# Tuning a minibinder against a glyoxalase-like protein

The target is a glyoxalase-like domain-containing protein from Actinomycetes, and the binder is an 89-residue miniprotein.

Target sequence: MKGAFVLANNPGLYRQIEAVLVPAGGRTAADQTVQVEDKSGFLFTVFGVIGPEHDLRAAPTDVRGDVSGLDQSTATACWVECRSEALFVRWVRAIASRRPDPTWVLDGDGVLWSADSLDASGLVL

Starting binder: NRRRRLRREILRLILRNLIRAILKDDGDDDEVDEIAERITDSIIEELDSGDDDVIVEVDVIVTNNSGDSLRLRIKRYNDDDVQIRYERI

Structure prediction before any mutation:
Amino acid sequence: MKGAFVLANNPGLYRQIEAVLVPAGGRTAADQTVQVEDKSGFLFTVFGVIGPEHDLRAAPTDVRGDVSGLDQSTATACWVECRSEALFVRWVRAIASRRPDPTWVLDGDGVLWSADSLDASGLVL
Amino acid sequence: NRRRRLRREILRLILRNLIRAILKDDGDDDEVDEIAERITDSIIEELDSGDDDVIVEVDVIVTNNSGDSLRLRIKRYNDDDVQIRYERI
């Protein structure tokens, strides 16, 4: 699967994402799962249940933007399945703009990004 | 490969949770978990049946005792690139 983690200090992260995506045509099928499709047929799917064994607490390999506010030891994470870097950046920026708290991304290479520093050419899904 | 192993664990978790959601009222939690795991294993086995450069599509309908259905259409483009599309019917 191609994708990345979206992180926040707020335990309501999934519900805040769902509140952005459902009005935009996102569809749910299971607890903490929402999927939206763009005009080209690319999918952006968010899962709030990612299991306790994920290594979200390890030091990132690199940092982009301001990550000083993230409490990585206790952060809430959602997994995002997405095959398009441009679509991923567009939705995560939209989500971040509608959330009251900061939003971060941990990508496939272990790079930790602030949402406002996301760059589709550098992001690894 | 740590990245590939992590993403396989996520794929299994997602499939199991989607299937559990449609079956949640068909039995107790242990029964539902066992069925969801068996269906997940069958899907993964089918996805892995093709060569690395062959697109594999799995189209599964899971129906509960009340007659509600979940359709899963899973497309594997390669070992690292799997997409899940779902629909409640």

The binder docks mainly through its first helix and third strand. On the helix, Arg2 pairs with the target's Asp55, while Arg3 and Arg7 hydrogen-bond to the target's backbone. The binder's Leu6, Ile10, Leu11 and Ile14 cover a hydrophobic patch formed by the target's Met1, Phe5, Phe47 and Trp79. On the strand, Asp81 and Arg85 form salt bridges with the target's Arg83 and Glu37, and the binder's Tyr86 lies across the target's Ala29, Thr33 and Gln35.

All structures and binding changes here are computed, and none is confirmed by measurement. Each round mutates the baseline, the best design so far, and is judged against it.

## Round 1: R7Y and D80N

If R7Y and D80N are introduced, the predicted verdict is impaired binding. The binder's Arg7 hydrogen-bonds to the backbone of the target's Met1, Gly3 and Leu125. Tyrosine rests against the target's Met1 and Trp79 but makes none of those bonds. Since Asn80 preserves its backbone link to that methionine, position 7 is the likelier cause. The baseline stays.

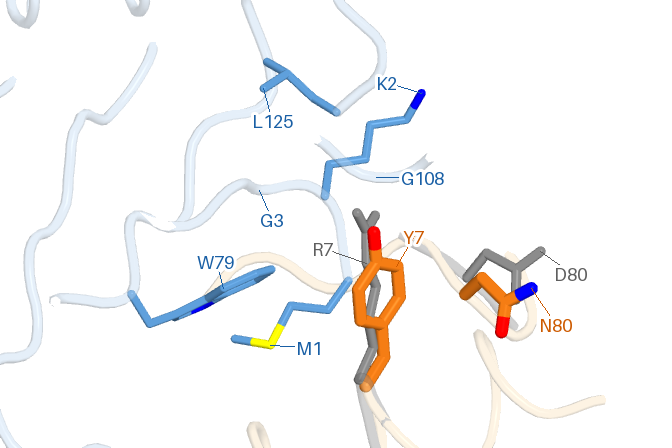
R7Y and D80N near the target's Met1, Gly3, Trp79 and Leu125, with old side chains gray, new ones orange and target residues blue. Here and below, any dashes link polar atoms that lie close in one sampled model; the description keeps to bonds found in a majority of the models.

## Round 2: R7G and D81H

In the presence of R7G and D81H, predicted binding appears greatly diminished, and the complex has no reliable modelled arrangement. Glycine removes the hydrogen-bonding side chain of the binder's Arg7, and histidine removes the negative charge that pairs with the target's Arg83. Either loss could matter, and both mutations are dropped.

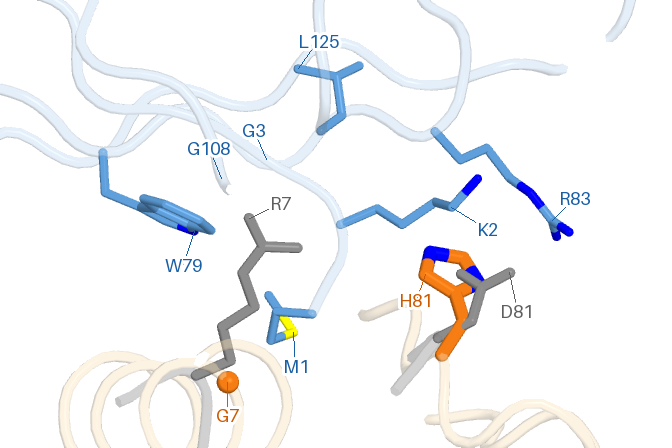
R7G and D81H with the target's Met1, Lys2, Gly3 and Arg83.

## Round 3: D29P and Q83E

With D29P and Q83E, the binder is expected to bind about as tightly. Position 29, in its second helix, makes no lasting target contact as either residue. On the third strand, glutamate leans on the target's Leu43 and Arg83 just as glutamine does, without forming a salt bridge. Neither is kept.

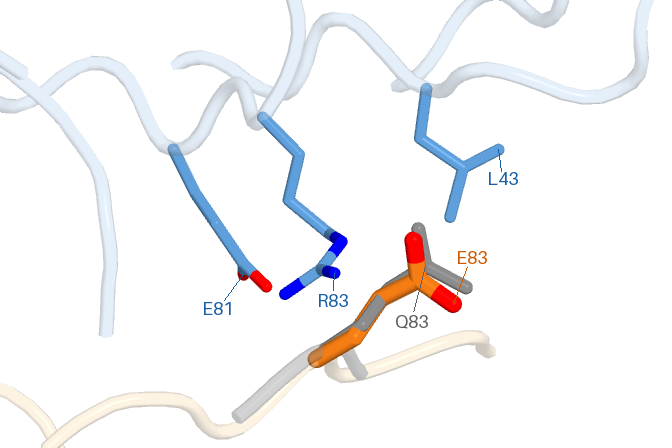
Q83E beside the target's Leu43, Glu81 and Arg83.

## Round 4: L6M and I84F

If L6M and I84F are introduced, the prediction is severe impairment. The binder's Leu6 sits against the target's Phe5, whereas methionine only grazes the target's Asp55. At binder position 84, phenylalanine trades the target's Met1 for Phe47 and loses a backbone hydrogen bond to its Glu81. The bulky ring may displace the strand. Both are discarded.

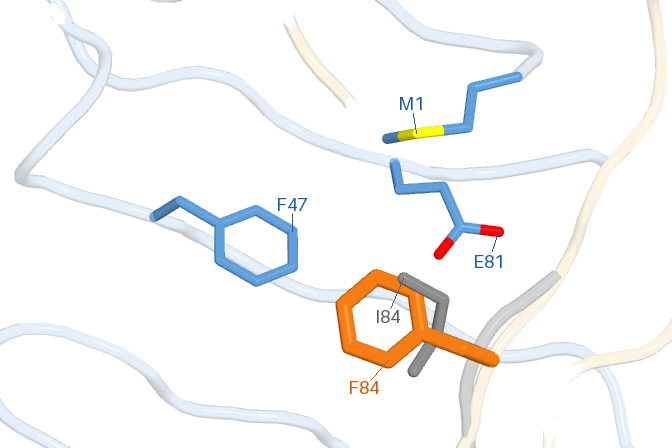
I84F among the target's Met1, Phe47 and Glu81.

## Round 5: R3K and V82I

In the presence of R3K and V82I, modelled binding appears enhanced. The binder's Lys3 gives up arginine's hydrogen bond to the backbone of the target's Leu125 and settles against the target's Gly108. Isoleucine at strand position 82, like valine, only skims the target. These contacts do not explain the gain. The pair enters the baseline.

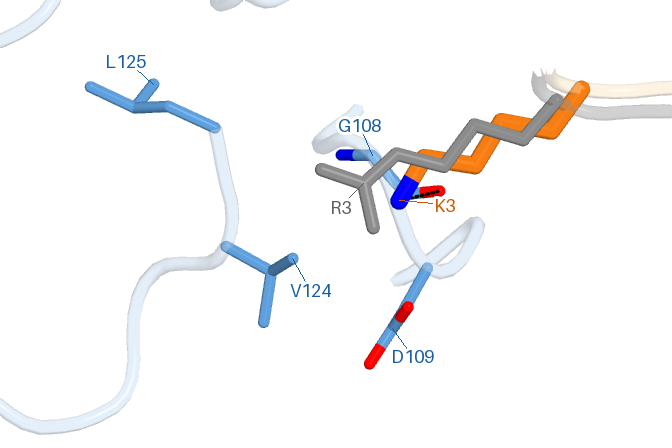
R3K near the target's Gly108, Asp109 and Leu125.

## Round 6: I10F and D81F

With I10F and D81F, the binder is expected to bind far less tightly, and its placement becomes uncertain. Its Ile10 nestles among the target's Phe5, His54 and Trp79, where a ring may be too large. Phenylalanine at binder position 81 also forfeits the salt bridge to the target's Arg83. Neither is retained.

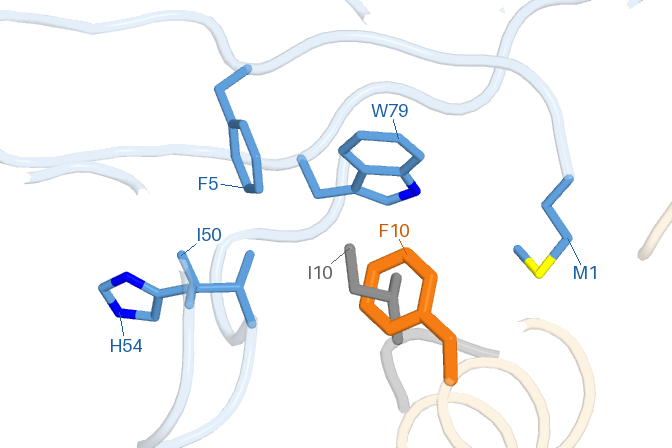
I10F with the target's Phe5, His54 and Trp79.

## Round 7: N17W and Y77E

If N17W and Y77E are introduced, the computed verdict is impairment. On the helix, tryptophan adds contact with the target's Asp31 and Val49, including a hydrogen bond to the aspartate's backbone. On the second strand, however, glutamate hardly reaches the target's Arg83, which tyrosine lies against. The binder's Asp81 and Gln83 lose some packing too, so these losses may outweigh the additions. The baseline stands.

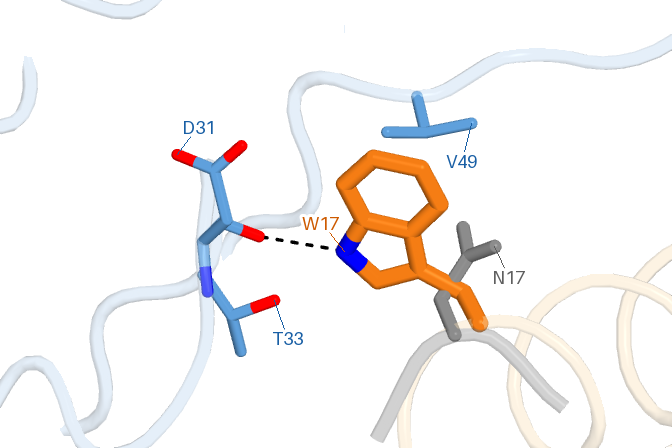
N17W beside the target's Asp31, Thr33 and Val49.

## Round 8: N1S and I14N

In the presence of N1S and I14N, predicted binding appears enhanced. The binder's first residue stays clear of the target either way. Its Asn14 keeps isoleucine's contact with the target's Phe47 but lets go of Met1. Meanwhile, the binder's Tyr86 gains contact with the target's Arg27 and a backbone hydrogen bond to Gln35, suggesting that the binder seats itself a little differently. Both mutations are adopted.

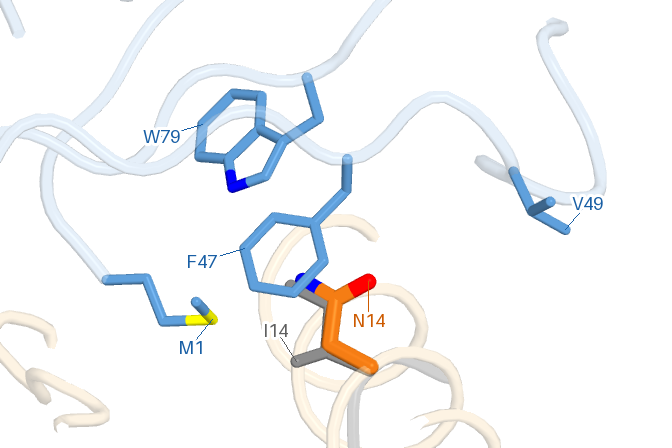
I14N among the target's Met1, Phe47, Val49 and Trp79.

## Round 9: L13H and A21G

With L13H and A21G, the binder is expected to bind more tightly. Its Leu13 offers only nonpolar contact to the target's loop at Val49 and Ile50. Histidine keeps this, reaches the loop's Gly51, and hydrogen-bonds to the backbone of Val49 and Gly51, a plausible source of the gain. The binder's Gly21 largely releases the target's Ala30, while its Leu18 now meets the target's Thr33 and Phe47. Both mutations join the baseline.

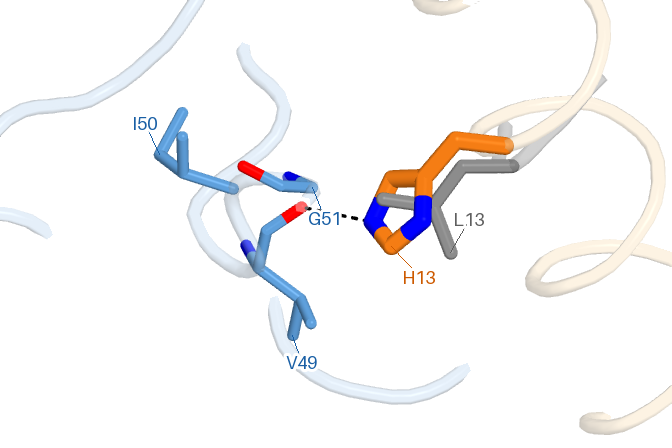
L13H against the target's Val49, Ile50 and Gly51.

## Round 10: R85F and E87Q

If R85F and E87Q are introduced, binding is predicted to suffer. The binder's Arg85 forms a salt bridge with the target's Glu37 and a hydrogen bond to the backbone of its Gly41. Phenylalanine can make neither, although it touches the target's Arg27 and Leu43. The binder's Gln87 loses only a marginal contact, and new hydrogen bonds from its Tyr86 apparently fail to compensate. The pair is set aside.

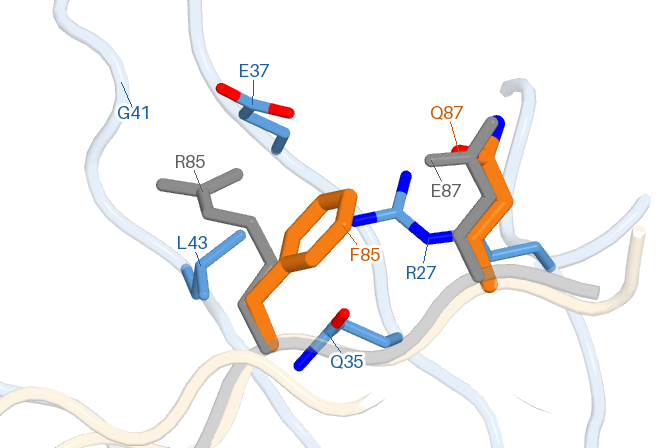
R85F and E87Q with the target's Arg27, Glu37, Gly41 and Leu43.

## Round 11: R7N and H13S

In the presence of R7N and H13S, computed binding appears sharply diminished. Both replacements are polar but probably too short. The binder's Asn7 still touches the target's Met1 without bonding to its backbone, and the binder's Ser13 loses histidine's hold on the target loop. The salt bridge from the binder's Arg2 also disappears, though its Asn17 gains a hydrogen bond to the target's Thr33. The baseline is unchanged.

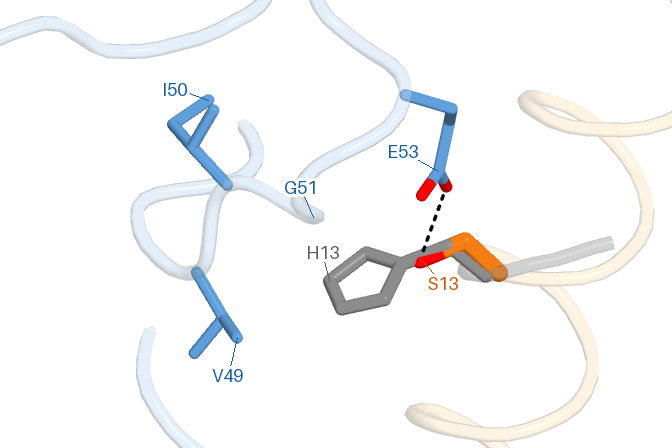
H13S near the target's Val49, Ile50, Gly51 and Glu53.

## Round 12: L6Q and E87D

With L6Q and E87D, the binder is expected to bind about as tightly. In this baseline its Leu6 only brushes the target, and glutamine does likewise. The binder's Asp87 forms a salt bridge with the target's Arg27, yet no net gain follows, perhaps because water competes for the charges. Neither is kept.

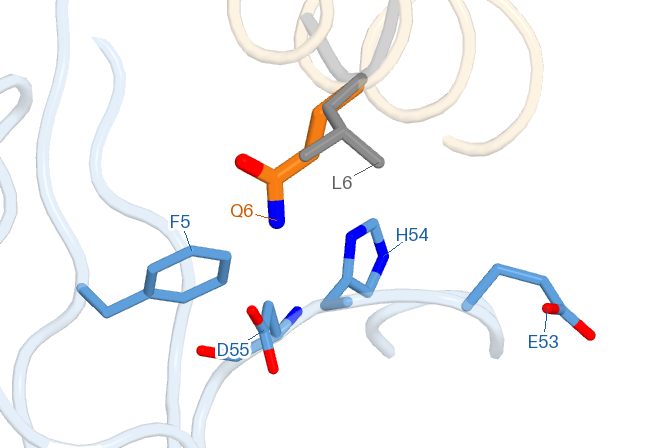
L6Q near the target's Phe5, Glu53, His54 and Asp55.

## Round 13: L6R and I82V

If L6R and I82V are introduced, the predicted verdict is essentially no change. The binder's Arg6 pairs with the target's Asp55. Its restored Val82 and its Ile84 both gain contact with the target's Met1, while its Arg7 loses packing there. These shifts may cancel, and the baseline stays.

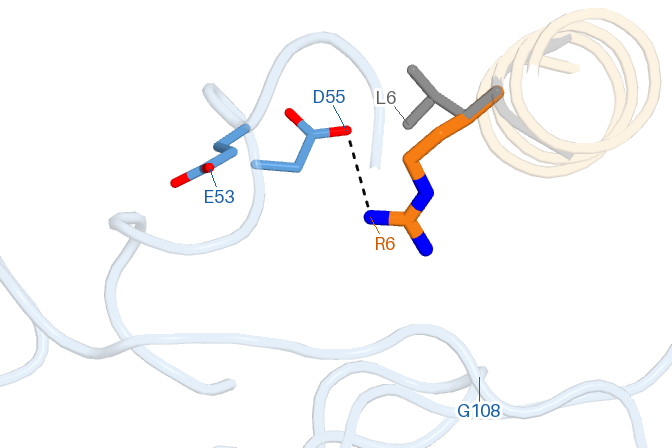
L6R with the target's Glu53, Asp55 and Gly108.

## Round 14: R2Q and L6I

In the presence of R2Q and L6I, modelled binding appears largely unaffected. The binder's Gln2 loses the salt bridge to the target's Asp55, and its Ile6 rests on the target's His54. Either the bridge contributes little or the new packing offsets it. Neither mutation is adopted.

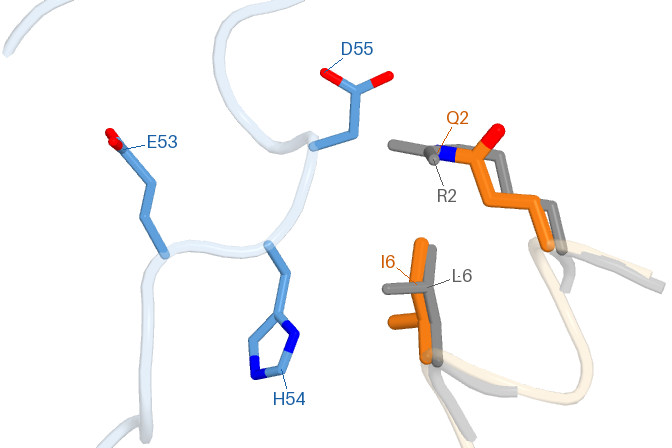
R2Q and L6I beside the target's Glu53, His54 and Asp55.

## Round 15: L18G and Y86H

With L18G and Y86H, the binder is expected to bind less tightly. Glycine removes the helix side chain that covers the target's Thr33 and Phe47. The binder's His86 now touches those residues, but lacks tyrosine's side-chain hydrogen bonds and its spread over the target's Arg27, Thr28 and Ala29. The binder's Arg7, Asp81 and Arg85 also lose contacts. Both smaller residues probably cover too little, and they are dropped.

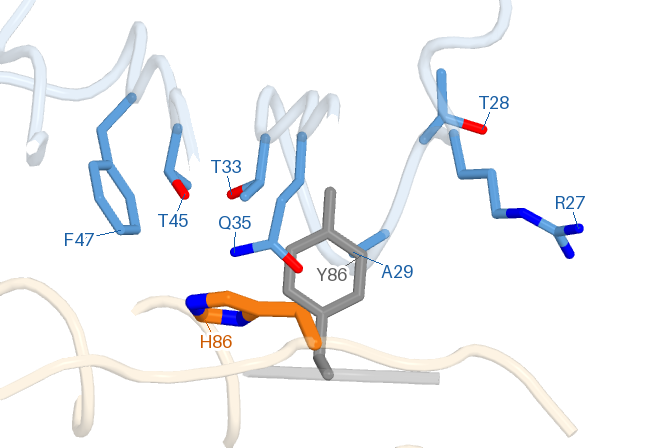
Y86H with the target's Arg27, Ala29, Thr33, Gln35 and Phe47.

## Round 16: L70F and I84L

If L70F and I84L are introduced, the prediction is a large impairment. The binder's Phe70, on the second strand, newly reaches the target's Ala29. Its Leu84 keeps isoleucine's backbone hydrogen bonds and adds contact with the target's Phe47, while its Arg85 loses the bond to the target's Gly41. The contacts do not account for so large a drop. Both are discarded.

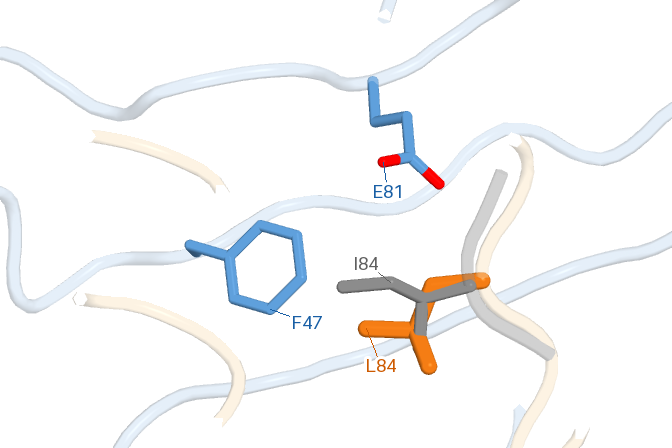
I84L beside the target's Phe47 and Glu81.

## Round 17: K3T and R7Y

In the presence of K3T and R7Y, predicted binding appears greatly diminished. The binder's Thr3 no longer reaches the target's Gly108. Its Tyr7 again makes no hydrogen bonds to the backbone of the target's Met1 and Gly3, and here misses Trp79 too. The binder's Tyr86 also slips off the target's Arg27. Arginine's reach and hydrogen-bond donors seem hard to replace, and the baseline stays.

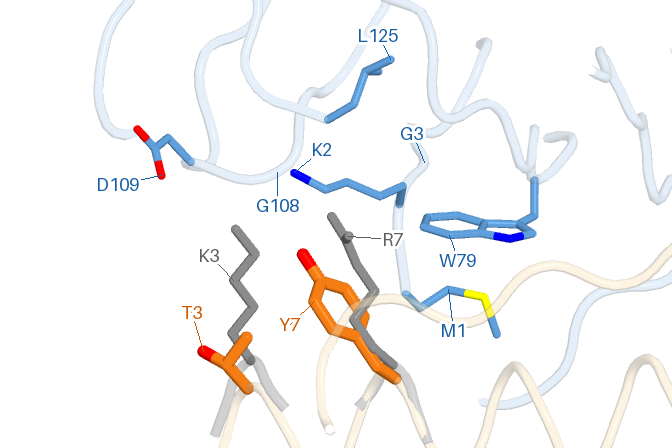
K3T and R7Y with the target's Met1, Gly3, Trp79 and Gly108.

## The resulting design

The best design is the baseline from round 9, carrying N1S, R3K, L13H, I14N, A21G and V82I. Its interface is modelled with confidence, and it is predicted to bind far better than the start.

Final binder: SRKRRLRREILRHNLRNLIRGILKDDGDDDEVDEIAERITDSIIEELDSGDDDVIVEVDVIVTNNSGDSLRLRIKRYNDDDIQIRYERI

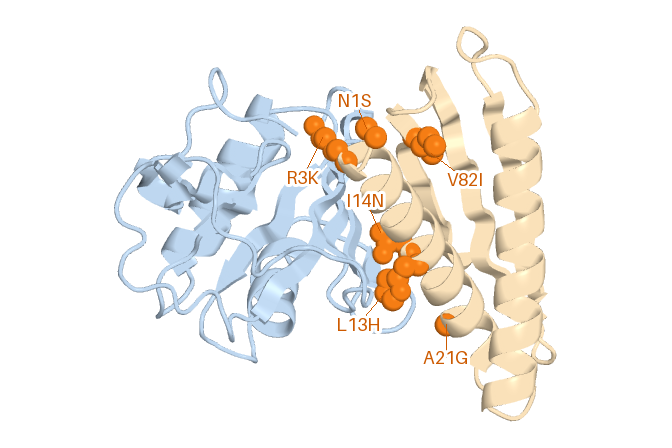
The final complex, with the target pale blue, the binder pale orange and side chains that differ from the start as orange spheres.

## What this target wants

Because mutations come in pairs, each residue's role is an inference. On the helix, the predictions favor side chains that both pack and hydrogen-bond to the target's backbone: Arg7 at the target's Met1 and Gly3, and His13 at its Val49 and Gly51. Around these, the binder's Ile10, Leu11 and Leu18 supply aliphatic cover, Asn14 sits against the target's Phe47, and Lys3 reaches its Gly108.

On the third strand, they favor an acid at position 81 for the target's Arg83, isoleucine at 84, and arginine at 85 for the target's Glu37. Tyrosine suits binder position 86, spanning the target's Arg27 and Gln35, and position 77, against the target's Arg83.

The changes to avoid are replacing the binder's Arg7, Asp81 or Arg85, shrinking its His13, Leu18 or Tyr86, and putting rings at its positions 10 or 84. Binder position 6 looks tolerant in the final design, and extra salt bridges from positions 6 or 87 come with no predicted gain.